Side-chain changes in a minibinder against a Deinococcus NUDIX hydrolase

The target was a NUDIX hydrolase from Deinococcus.

Target sequence: MPLSRVIPLKRAAHVYLVQDGHLLLVTERMDDGSIFWGLPGGKARDGESLADAAVRQVKEETGLEMFDLEFISLLEGEMLSMTKHAHYANFARFTGKFRGELQPNDPEVLSAEWIPFDQVMQLVRFGPPPEFEERNPLIWVPTQDFLAGNPKAYYPI

Starting minibinder sequence: MSDEDKEELLEALKELLKRKKESFANMLEIFRELSGPSSRGDQRIDILDRMSRNIEEVEKAIEELQ

A model of the two together, with the target as the first chain:
């Protein structure tokens, strides 16, 4: 019996925006009512570059205008979503300059907040279920490496 | 391994190869768009080299099944 191995490509861009030892995070409410903490960003549109997706998503989710982007990391490989559906990830992480005031304007974003570096990992690791982290062991390592000042350019999964 | 099992594995490897080539193309586009001198060139060369080696590994696996 042949099995279909079509694994959808998921392209996404997220950002590390930094101010005075704080990292910008956004929150959203999960279906079960809990609060998820994550990086600003999300899925790229068809035909949209990952750099353009980062700028658009940051503006939508935080109100900030990003410019002078710098590439930090690519996460590449098969990952499971929180609903256990497989996808082939192409997740880019950027940093850059920004201007403006925090004005979240995305109905799915509850807040955008500057979080001290030493509190970030506690917040982002709380959201996903343990089996998600076991299946995706590198999901938070790029952020941990970034906060420690030593991000790698490539995280194959 | 049965012929059906081999065909399924070959199809899966061809799909994986397609995804890795798409990832490589995306990375080239990122570097073209962000062509400023702020990053170390060694890191950009290293990631492209590693991605190329991963593609070659899949190509070799496909070749061995045929």
């Amino acid at each position: 019996m042949p099995l279909s191995r079509v694994i959808p490509l998921k392209r996404a861009a997220h950002v590390y925006l930094v101010q005075d030892g704080h990292l910008l995070l956004v929150t959203e409410r999960m279906d079960d009512g809990s609060i998820f903490w994550g990086l600003p960003g999300g899925k790229a549109r068809d035909g949209e570059s990952l750099a353009d997706a980062a700028v658009r998503q940051v503006k939508e989710e935080t109100g900030l205008e990003m410019f002078d982007l710098e590439f930090i990391s690519l996460l590449e490989g098969e990952m499971l979503s929180m609903t256990k559906h497989a996808h082939y990830a192409n997740f880019a992480r950027f940093t850059g300059k920004f201007r403006g005031e925090l004005q979240p304007n995305d109905p799915e974003v509850l807040s955008a907040e500057w979080i001290p570096f030493d509190q970030v990992m506690q917040l982002v690791r709380f959201g996903p279920p343990p089996e998600f982290e076991e299946r995706n062991p590198l999901i938070w390592v790029p952020t941990q490496d970034f906060l420690a000042g030593n991000p790698k350019a490539y995280y194959p999964i | 391994m049965s012929d059906e099992d081999k065909e399924e594995l070959l199809e899966a490897l061809k799909e994986l190869l397609k995804r890795k080539k798409e990832s490589f193309a995306n990375m080239l586009e990122i570097f073209r768009e962000l062509s400023g001198p702020s990053s170390r060139g060694d890191q950009r060369i290293d990631i492209l080299d590693r991605m190329s080696r991963n593609i070659e590994e899949v190509e070799k696996a496909i070749e061995e099944l045929q």

All structures and binding effects described here, however plausible, were predicted rather than measured.

1. The first trial combined L16F and K20R, and predicted binding was much weaker than for the starting design. In the binder's first helix, Phe16 lay against target Tyr88 as Leu16 had. Lys20, however, had formed a salt bridge with target Glu76 and a hydrogen bond to Tyr88, whereas Arg20 only grazed them. Arginine kept the charge but perhaps not the geometry, although the bulkier Phe16 may also have contributed. The starting sequence remained the working design.

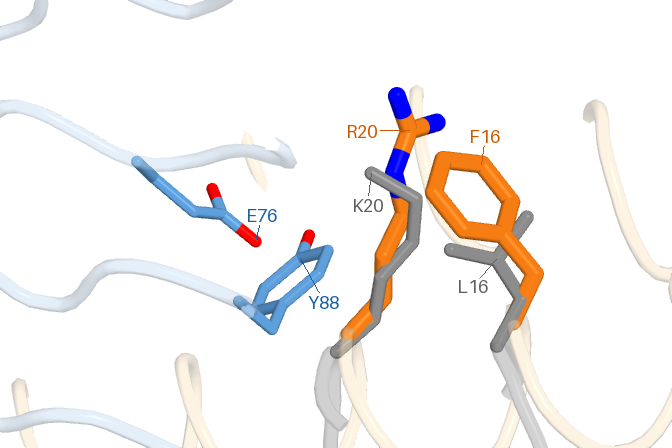
K20R and L16F beside target Glu76 and Tyr88, with old side chains in gray, new ones in orange and target residues in blue. These views use one predicted model apiece and draw its polar contacts as dashes; the text goes by what most predictions agree on, which may be fewer bonds.

2. E8F with S23E, both in the first helix, was predicted to be severely damaging. The variant could not be placed reliably on the target, so its contacts were unknown. Binder Glu8 had hardly reached target Leu3, but Ser23 had sat against target Glu76 and hydrogen-bonded to Asn90. A glutamate there would plausibly crowd the site and repel Glu76.

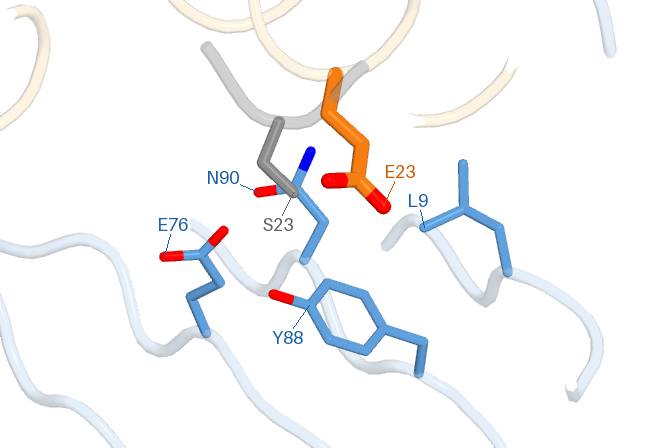
S23E with target Leu9, Glu76, Tyr88 and Asn90.

3. With A12L and M51F, computed binding went down sharply, although contacts were added. Leu12 reached target Arg5, where the alanine had had no stable partner. In the second helix, Phe51 kept the methionine's contacts with target Leu74 and Tyr154 and also met Glu76, against which binder Lys20 now packed. These gains did not explain the loss, though a rigid ring may have fitted less well than flexible methionine.

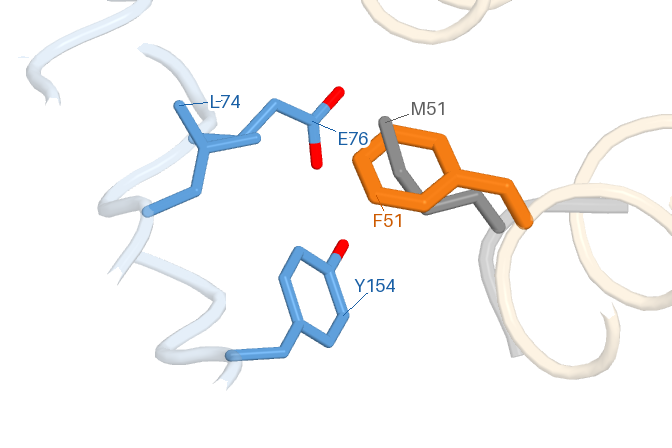
M51F among target Leu74, Glu76 and Tyr154.

4. Predicted binding was weaker after E4D and R19Q. Binder position 4 made no lasting contact as either acid. Further along the first helix, Gln19 preserved the arginine's hydrogen bond to the backbone of target Ile7 and its packing on Tyr88, but no longer covered Pro8 and Leu9. The lost packing or positive charge may have mattered, but the effect of E4D could not be separated.

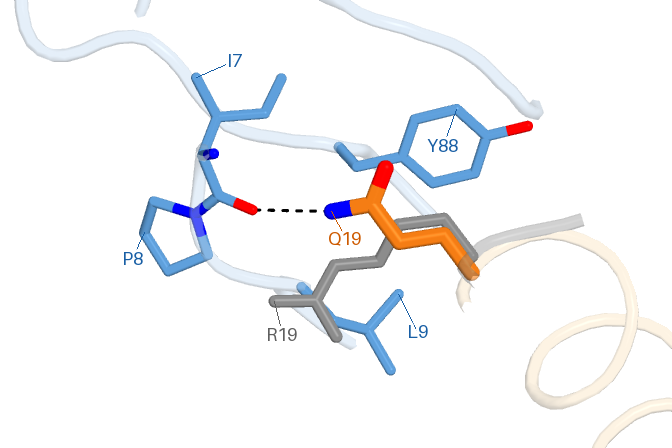
R19Q near target Ile7, Pro8, Leu9 and Tyr88.

5. The pairing of E33Q and G36Q was predicted to be advantageous, and the variant became the working design. Binder Glu33, at the end of the first helix, had hydrogen-bonded to target Ser49 while lying close to the like charge of Asp52. Gln33 kept that bond and formed another with Asp52, suggesting that a repulsion had become an attraction. In the following loop, Gln36 only brushed target Glu70 and Phe71, though it could have shared in the gain.

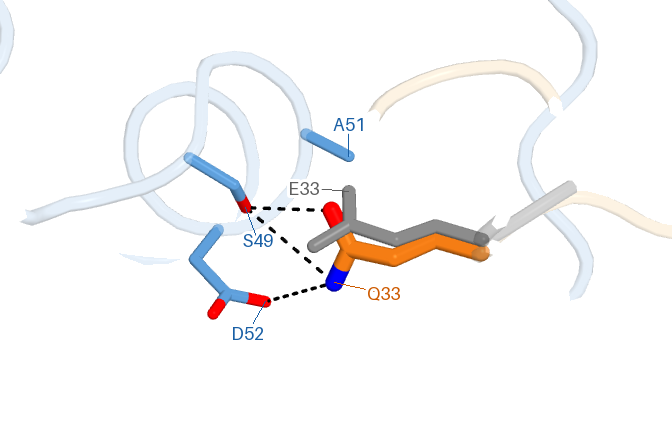
E33Q next to target Ser49, Ala51 and Asp52.

6. E8R and L16A together lowered computed binding. Binder Arg8 found no steady partner in place of the glutamate's marginal contact with target Leu3. Ala16 lost the leucine's packing against target Tyr88. This seemed the likelier cause, since a methyl group covers far less of an aromatic ring than leucine does.

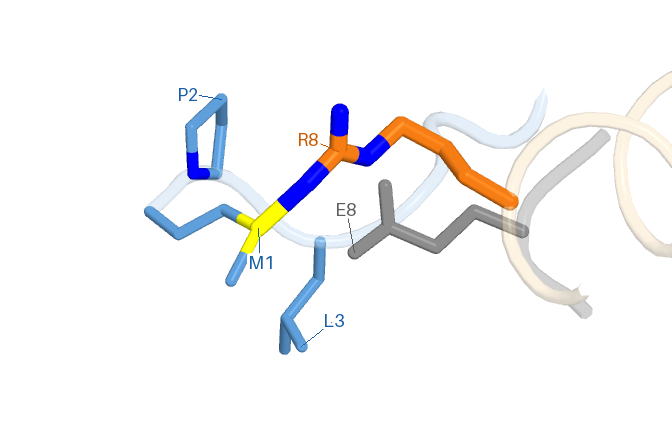
E8R near target Met1, Pro2 and Leu3.

7. R19N with S23A was predicted to be tolerated, with no clear difference in binding, and was not adopted. Binder Asn19 still bonded to the backbone of target Ile7 and packed on Tyr88, but gave up Leu9. Ala23 rested against target Glu76 and Asn90 without the hydrogen bonds that serine made to them in the working design. Small size may thus have mattered more than the hydroxyl, unless the two changes offset each other.

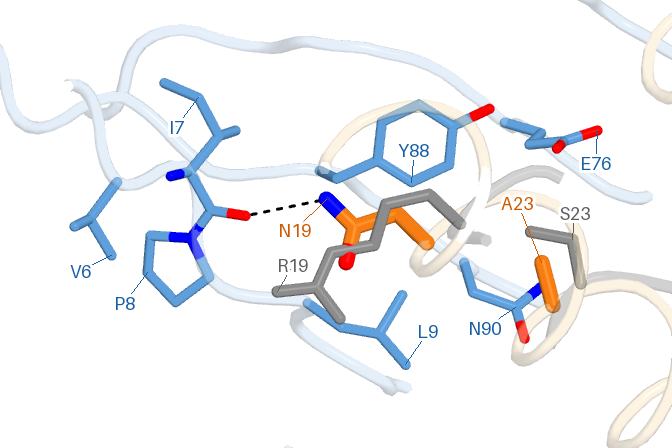
R19N and S23A with target residues including Ile7, Leu9, Glu76, Tyr88 and Asn90.

8. Predicted binding became far weaker with K20A and M51L. Binder Ala20 could not reproduce the lysine's hydrogen bond to target Tyr88 and scarcely reached the ring, while Leu51 still lay on Leu74 and Tyr154. Elsewhere, binder Ser39 gained a hydrogen bond to target Glu70, but Ile30 left target Phe71 and Ile47 left target Ala153. Removing lysine near acidic Glu76 was a plausible cause, as was a shift in packing around the branched Leu51.

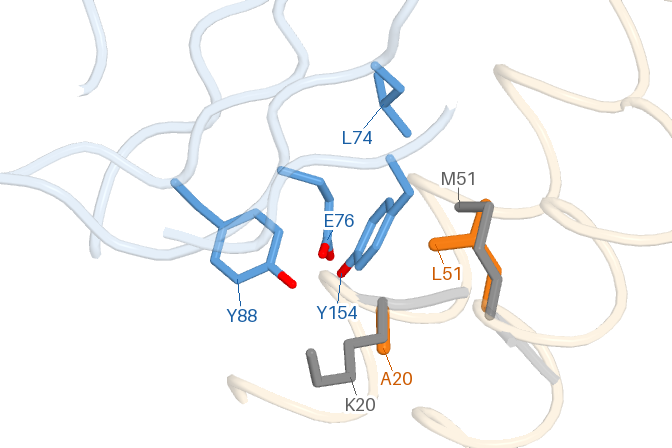
M51L and K20A with target Leu74, Glu76, Tyr88 and Tyr154.

9. Combining L9I with S23E was predicted to be highly damaging, and no dependable binding arrangement emerged. The binder's Leu9 had made no stable target contact, whereas its Ser23 had hydrogen-bonded to target Glu76 and Asn90. Since S23E had now accompanied large losses with two different partners, it was the probable cause, consistent with a site unsuited to a longer, acidic side chain.

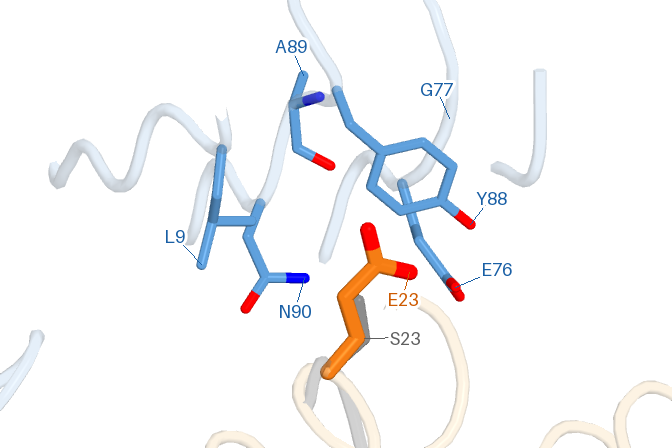
S23E, with the variant superimposed on the earlier design's pose, near target Glu76, Tyr88 and Asn90.

10. Computed binding went down steeply with L34K and R50A, and the binder's position became uncertain. Its Leu34, in the loop between the helices, had covered target Leu69, Phe71 and Phe94, while Arg50 in the second helix had lain along target Tyr154. Lysine would bring a charge to a hydrophobic patch, and alanine would leave the tyrosine less covered. Either could have accounted for the loss.

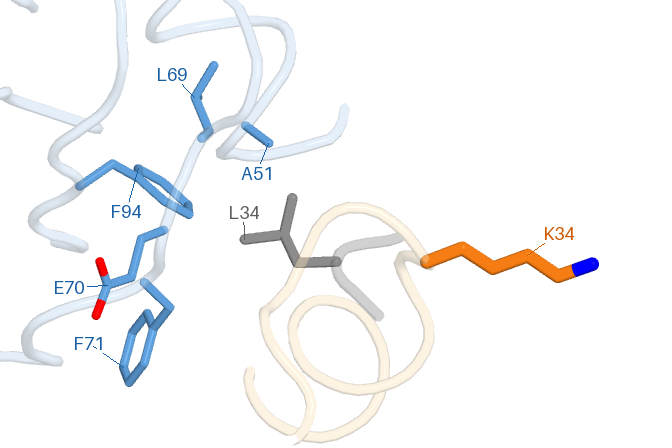
L34K beside target Leu69, Phe71 and Phe94.

11. E11Y with L34S gave weaker predicted binding. Binder Tyr11 made only glancing contact with target Pro2 and Val6, where the glutamate had made no steady contact. Ser34 retained target Phe94 but lost Leu69 and Phe71. Binder Gln33 also lost its bond to target Asp52, and Ile47 its packing on target Leu74. Together with the preceding trial, this suggested that position 34 needed a sizeable nonpolar side chain.

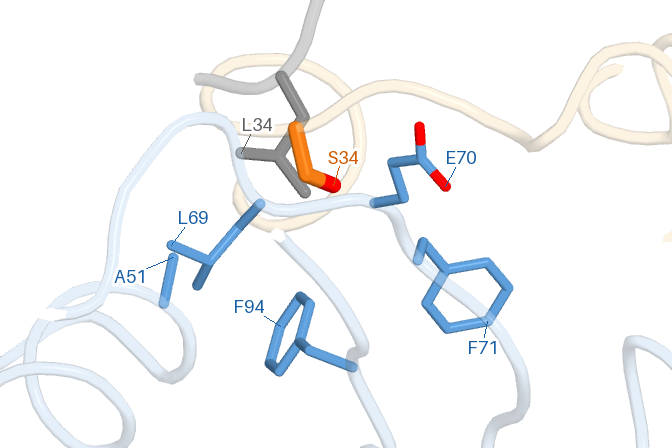
L34S facing target Leu69, Phe71 and Phe94.

12. The changes M27L and R50W were predicted to be damaging. Each kept its predecessor's partners, with binder Leu27 on target Phe71 and Leu74, and Trp50 on target Tyr154. The losses lay elsewhere: binder Lys20 and Asn54 no longer hydrogen-bonded to target Tyr88 and Tyr154, respectively, and Ile47 came off Leu74. The altered shapes may have disturbed the seating of both helices.

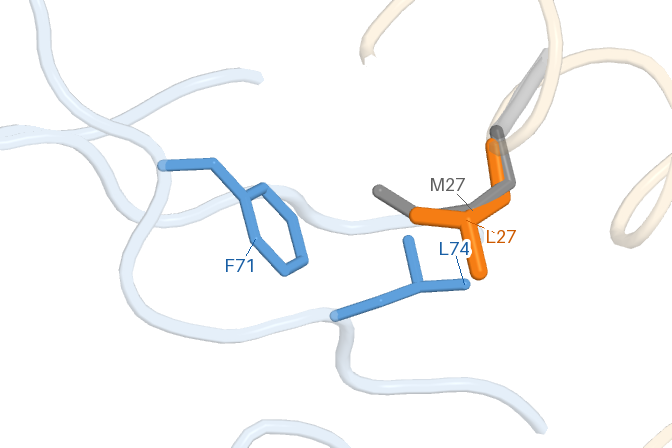
M27L against target Phe71 and Leu74.

13. Computed binding went up with R19N and I30V, and both entered the working design. Binder Asn19 again kept target Ile7 and Tyr88 while releasing Leu9. Val30 stayed on target Leu50 and Phe94 but lost Phe71, and binder Lys20 and Ser23 gained packing on target Tyr88 and Asn90, respectively. The smaller side chains may have let the first helix settle more closely. Because Asn19 also lacked the arginine's charge and reach, those features alone were unlikely to explain trial 4.

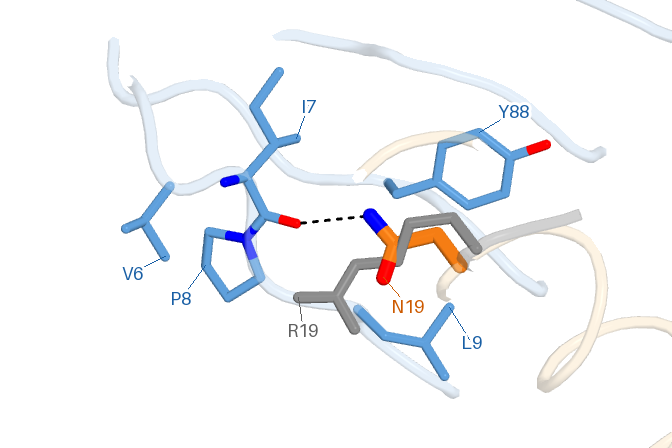
R19N beside target Val6, Ile7, Pro8, Leu9 and Tyr88.

14. Much weaker binding was predicted for M27D with R50Q, a variant whose placement on the target was unreliable. Binder Met27 had packed on target Phe71 and Leu74, and Arg50 on Tyr154. Burying a short, charged aspartate against those nonpolar side chains would probably be costly. Every replacement of Arg50 had also accompanied a loss, however, so R50Q could not be discounted.

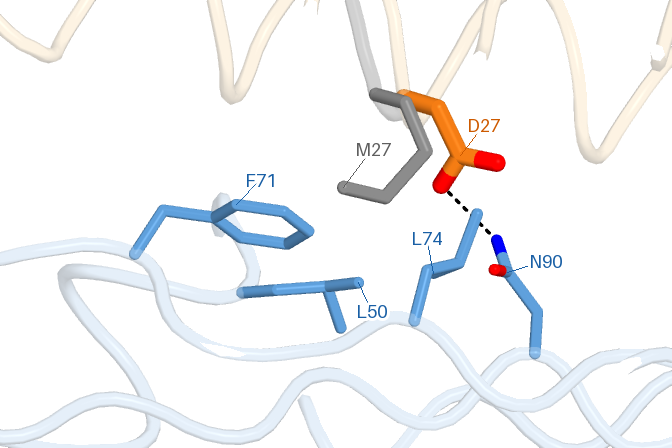
M27D among target Leu50, Phe71, Leu74 and Asn90.

15. E15N and I47V made predicted binding stronger and were carried into the working design. Binder Glu15 had only skimmed target Arg5, Val6 and Ile7, whereas Asn15 packed on Val6 and hydrogen-bonded to the Ile7 backbone. A short amide appeared well suited to this exposed main chain. In the second helix, Val47 exchanged the isoleucine's contacts with target Phe71, Leu74 and Tyr154 for one with Ala153. The new hydrogen bond offered the simpler explanation, but neither change was tested alone.

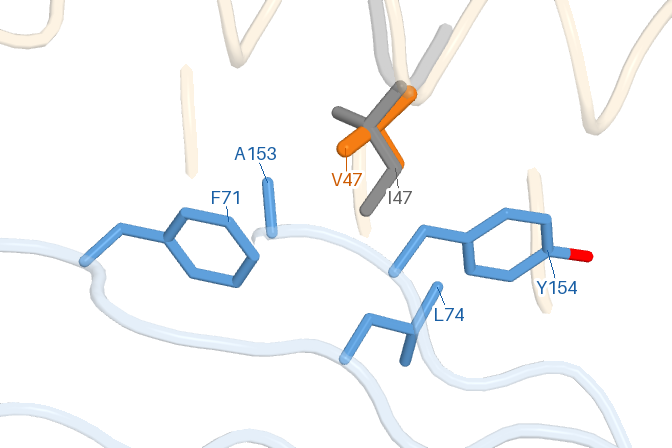
I47V with target Phe71, Leu74, Ala153 and Tyr154.

16. N26S with R44H was predicted to be tolerated, leaving binding about the same. In the binder's first helix, Ser26 kept the asparagine's hydrogen bond to target Asn90 and added one to Arg11. In the second, His44 packed on target Phe71, where arginine had had no steady partner. These extra contacts brought no evident benefit, and the working design was retained.

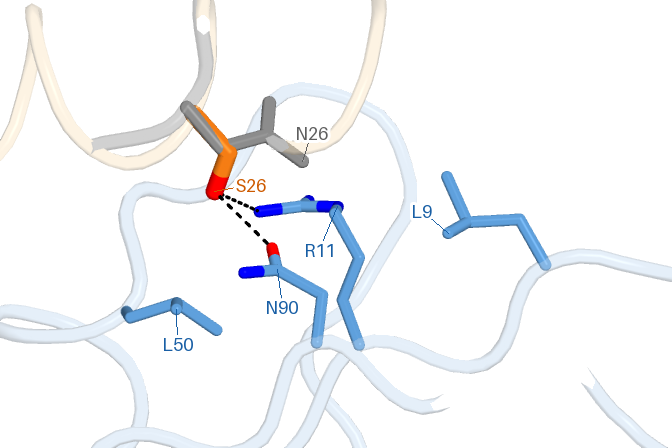
N26S near target Leu9, Arg11, Leu50 and Asn90.

The best design overall was that of trial 15, carrying E15N, R19N, I30V, E33Q, G36Q and I47V. Its interface was modelled with confidence, and its predicted binding was far stronger than that of the starting design.

Final minibinder sequence: MSDEDKEELLEALKNLLKNKKESFANMLEVFRQLSQPSSRGDQRIDVLDRMSRNIEEVEKAIEELQ

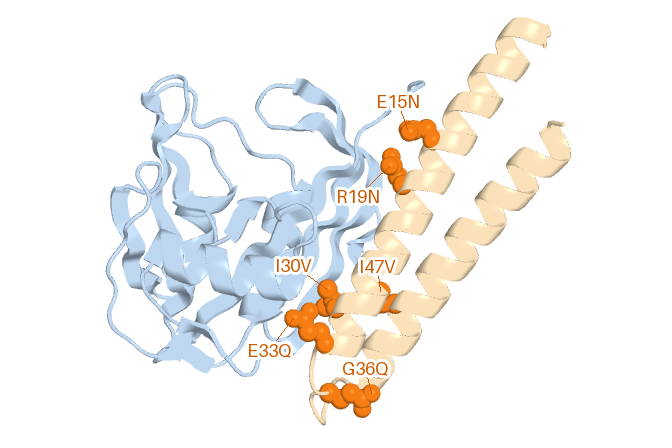
The final complex, with the target in pale blue, the binder in pale orange and side chains that differ from the start as orange spheres.

With the caution that every change was tested in a pair, the predictions favored nonpolar cover for the target's hydrophobic surface. Binder Met27 and Phe31 met target Phe71, Val30 met Leu50 and Phe94, and Leu34 spanned Leu69, Phe71 and Phe94. Met51 lay on target Leu74 and Tyr154, with Arg50 and Asn54 also engaging that tyrosine, while Leu16 covered target Tyr88. Valine sufficed at binder positions 30 and 47.

Around this surface, the predictions favored closely fitted polar groups on the binder: asparagines at 15 and 19 for the backbone of target Ile7, lysine at 20 for Tyr88, a small residue at 23 between Glu76 and Asn90, a hydrogen-bonding residue at 26 for Asn90, and neutral glutamine at 33 for Ser49 and Asp52. They argued against acids at binder positions 23, 27 and 33, charged or small polar residues at 34, and replacing Leu16, Lys20, Met27, Arg50 or Met51, even where the substitute touched the same target residues.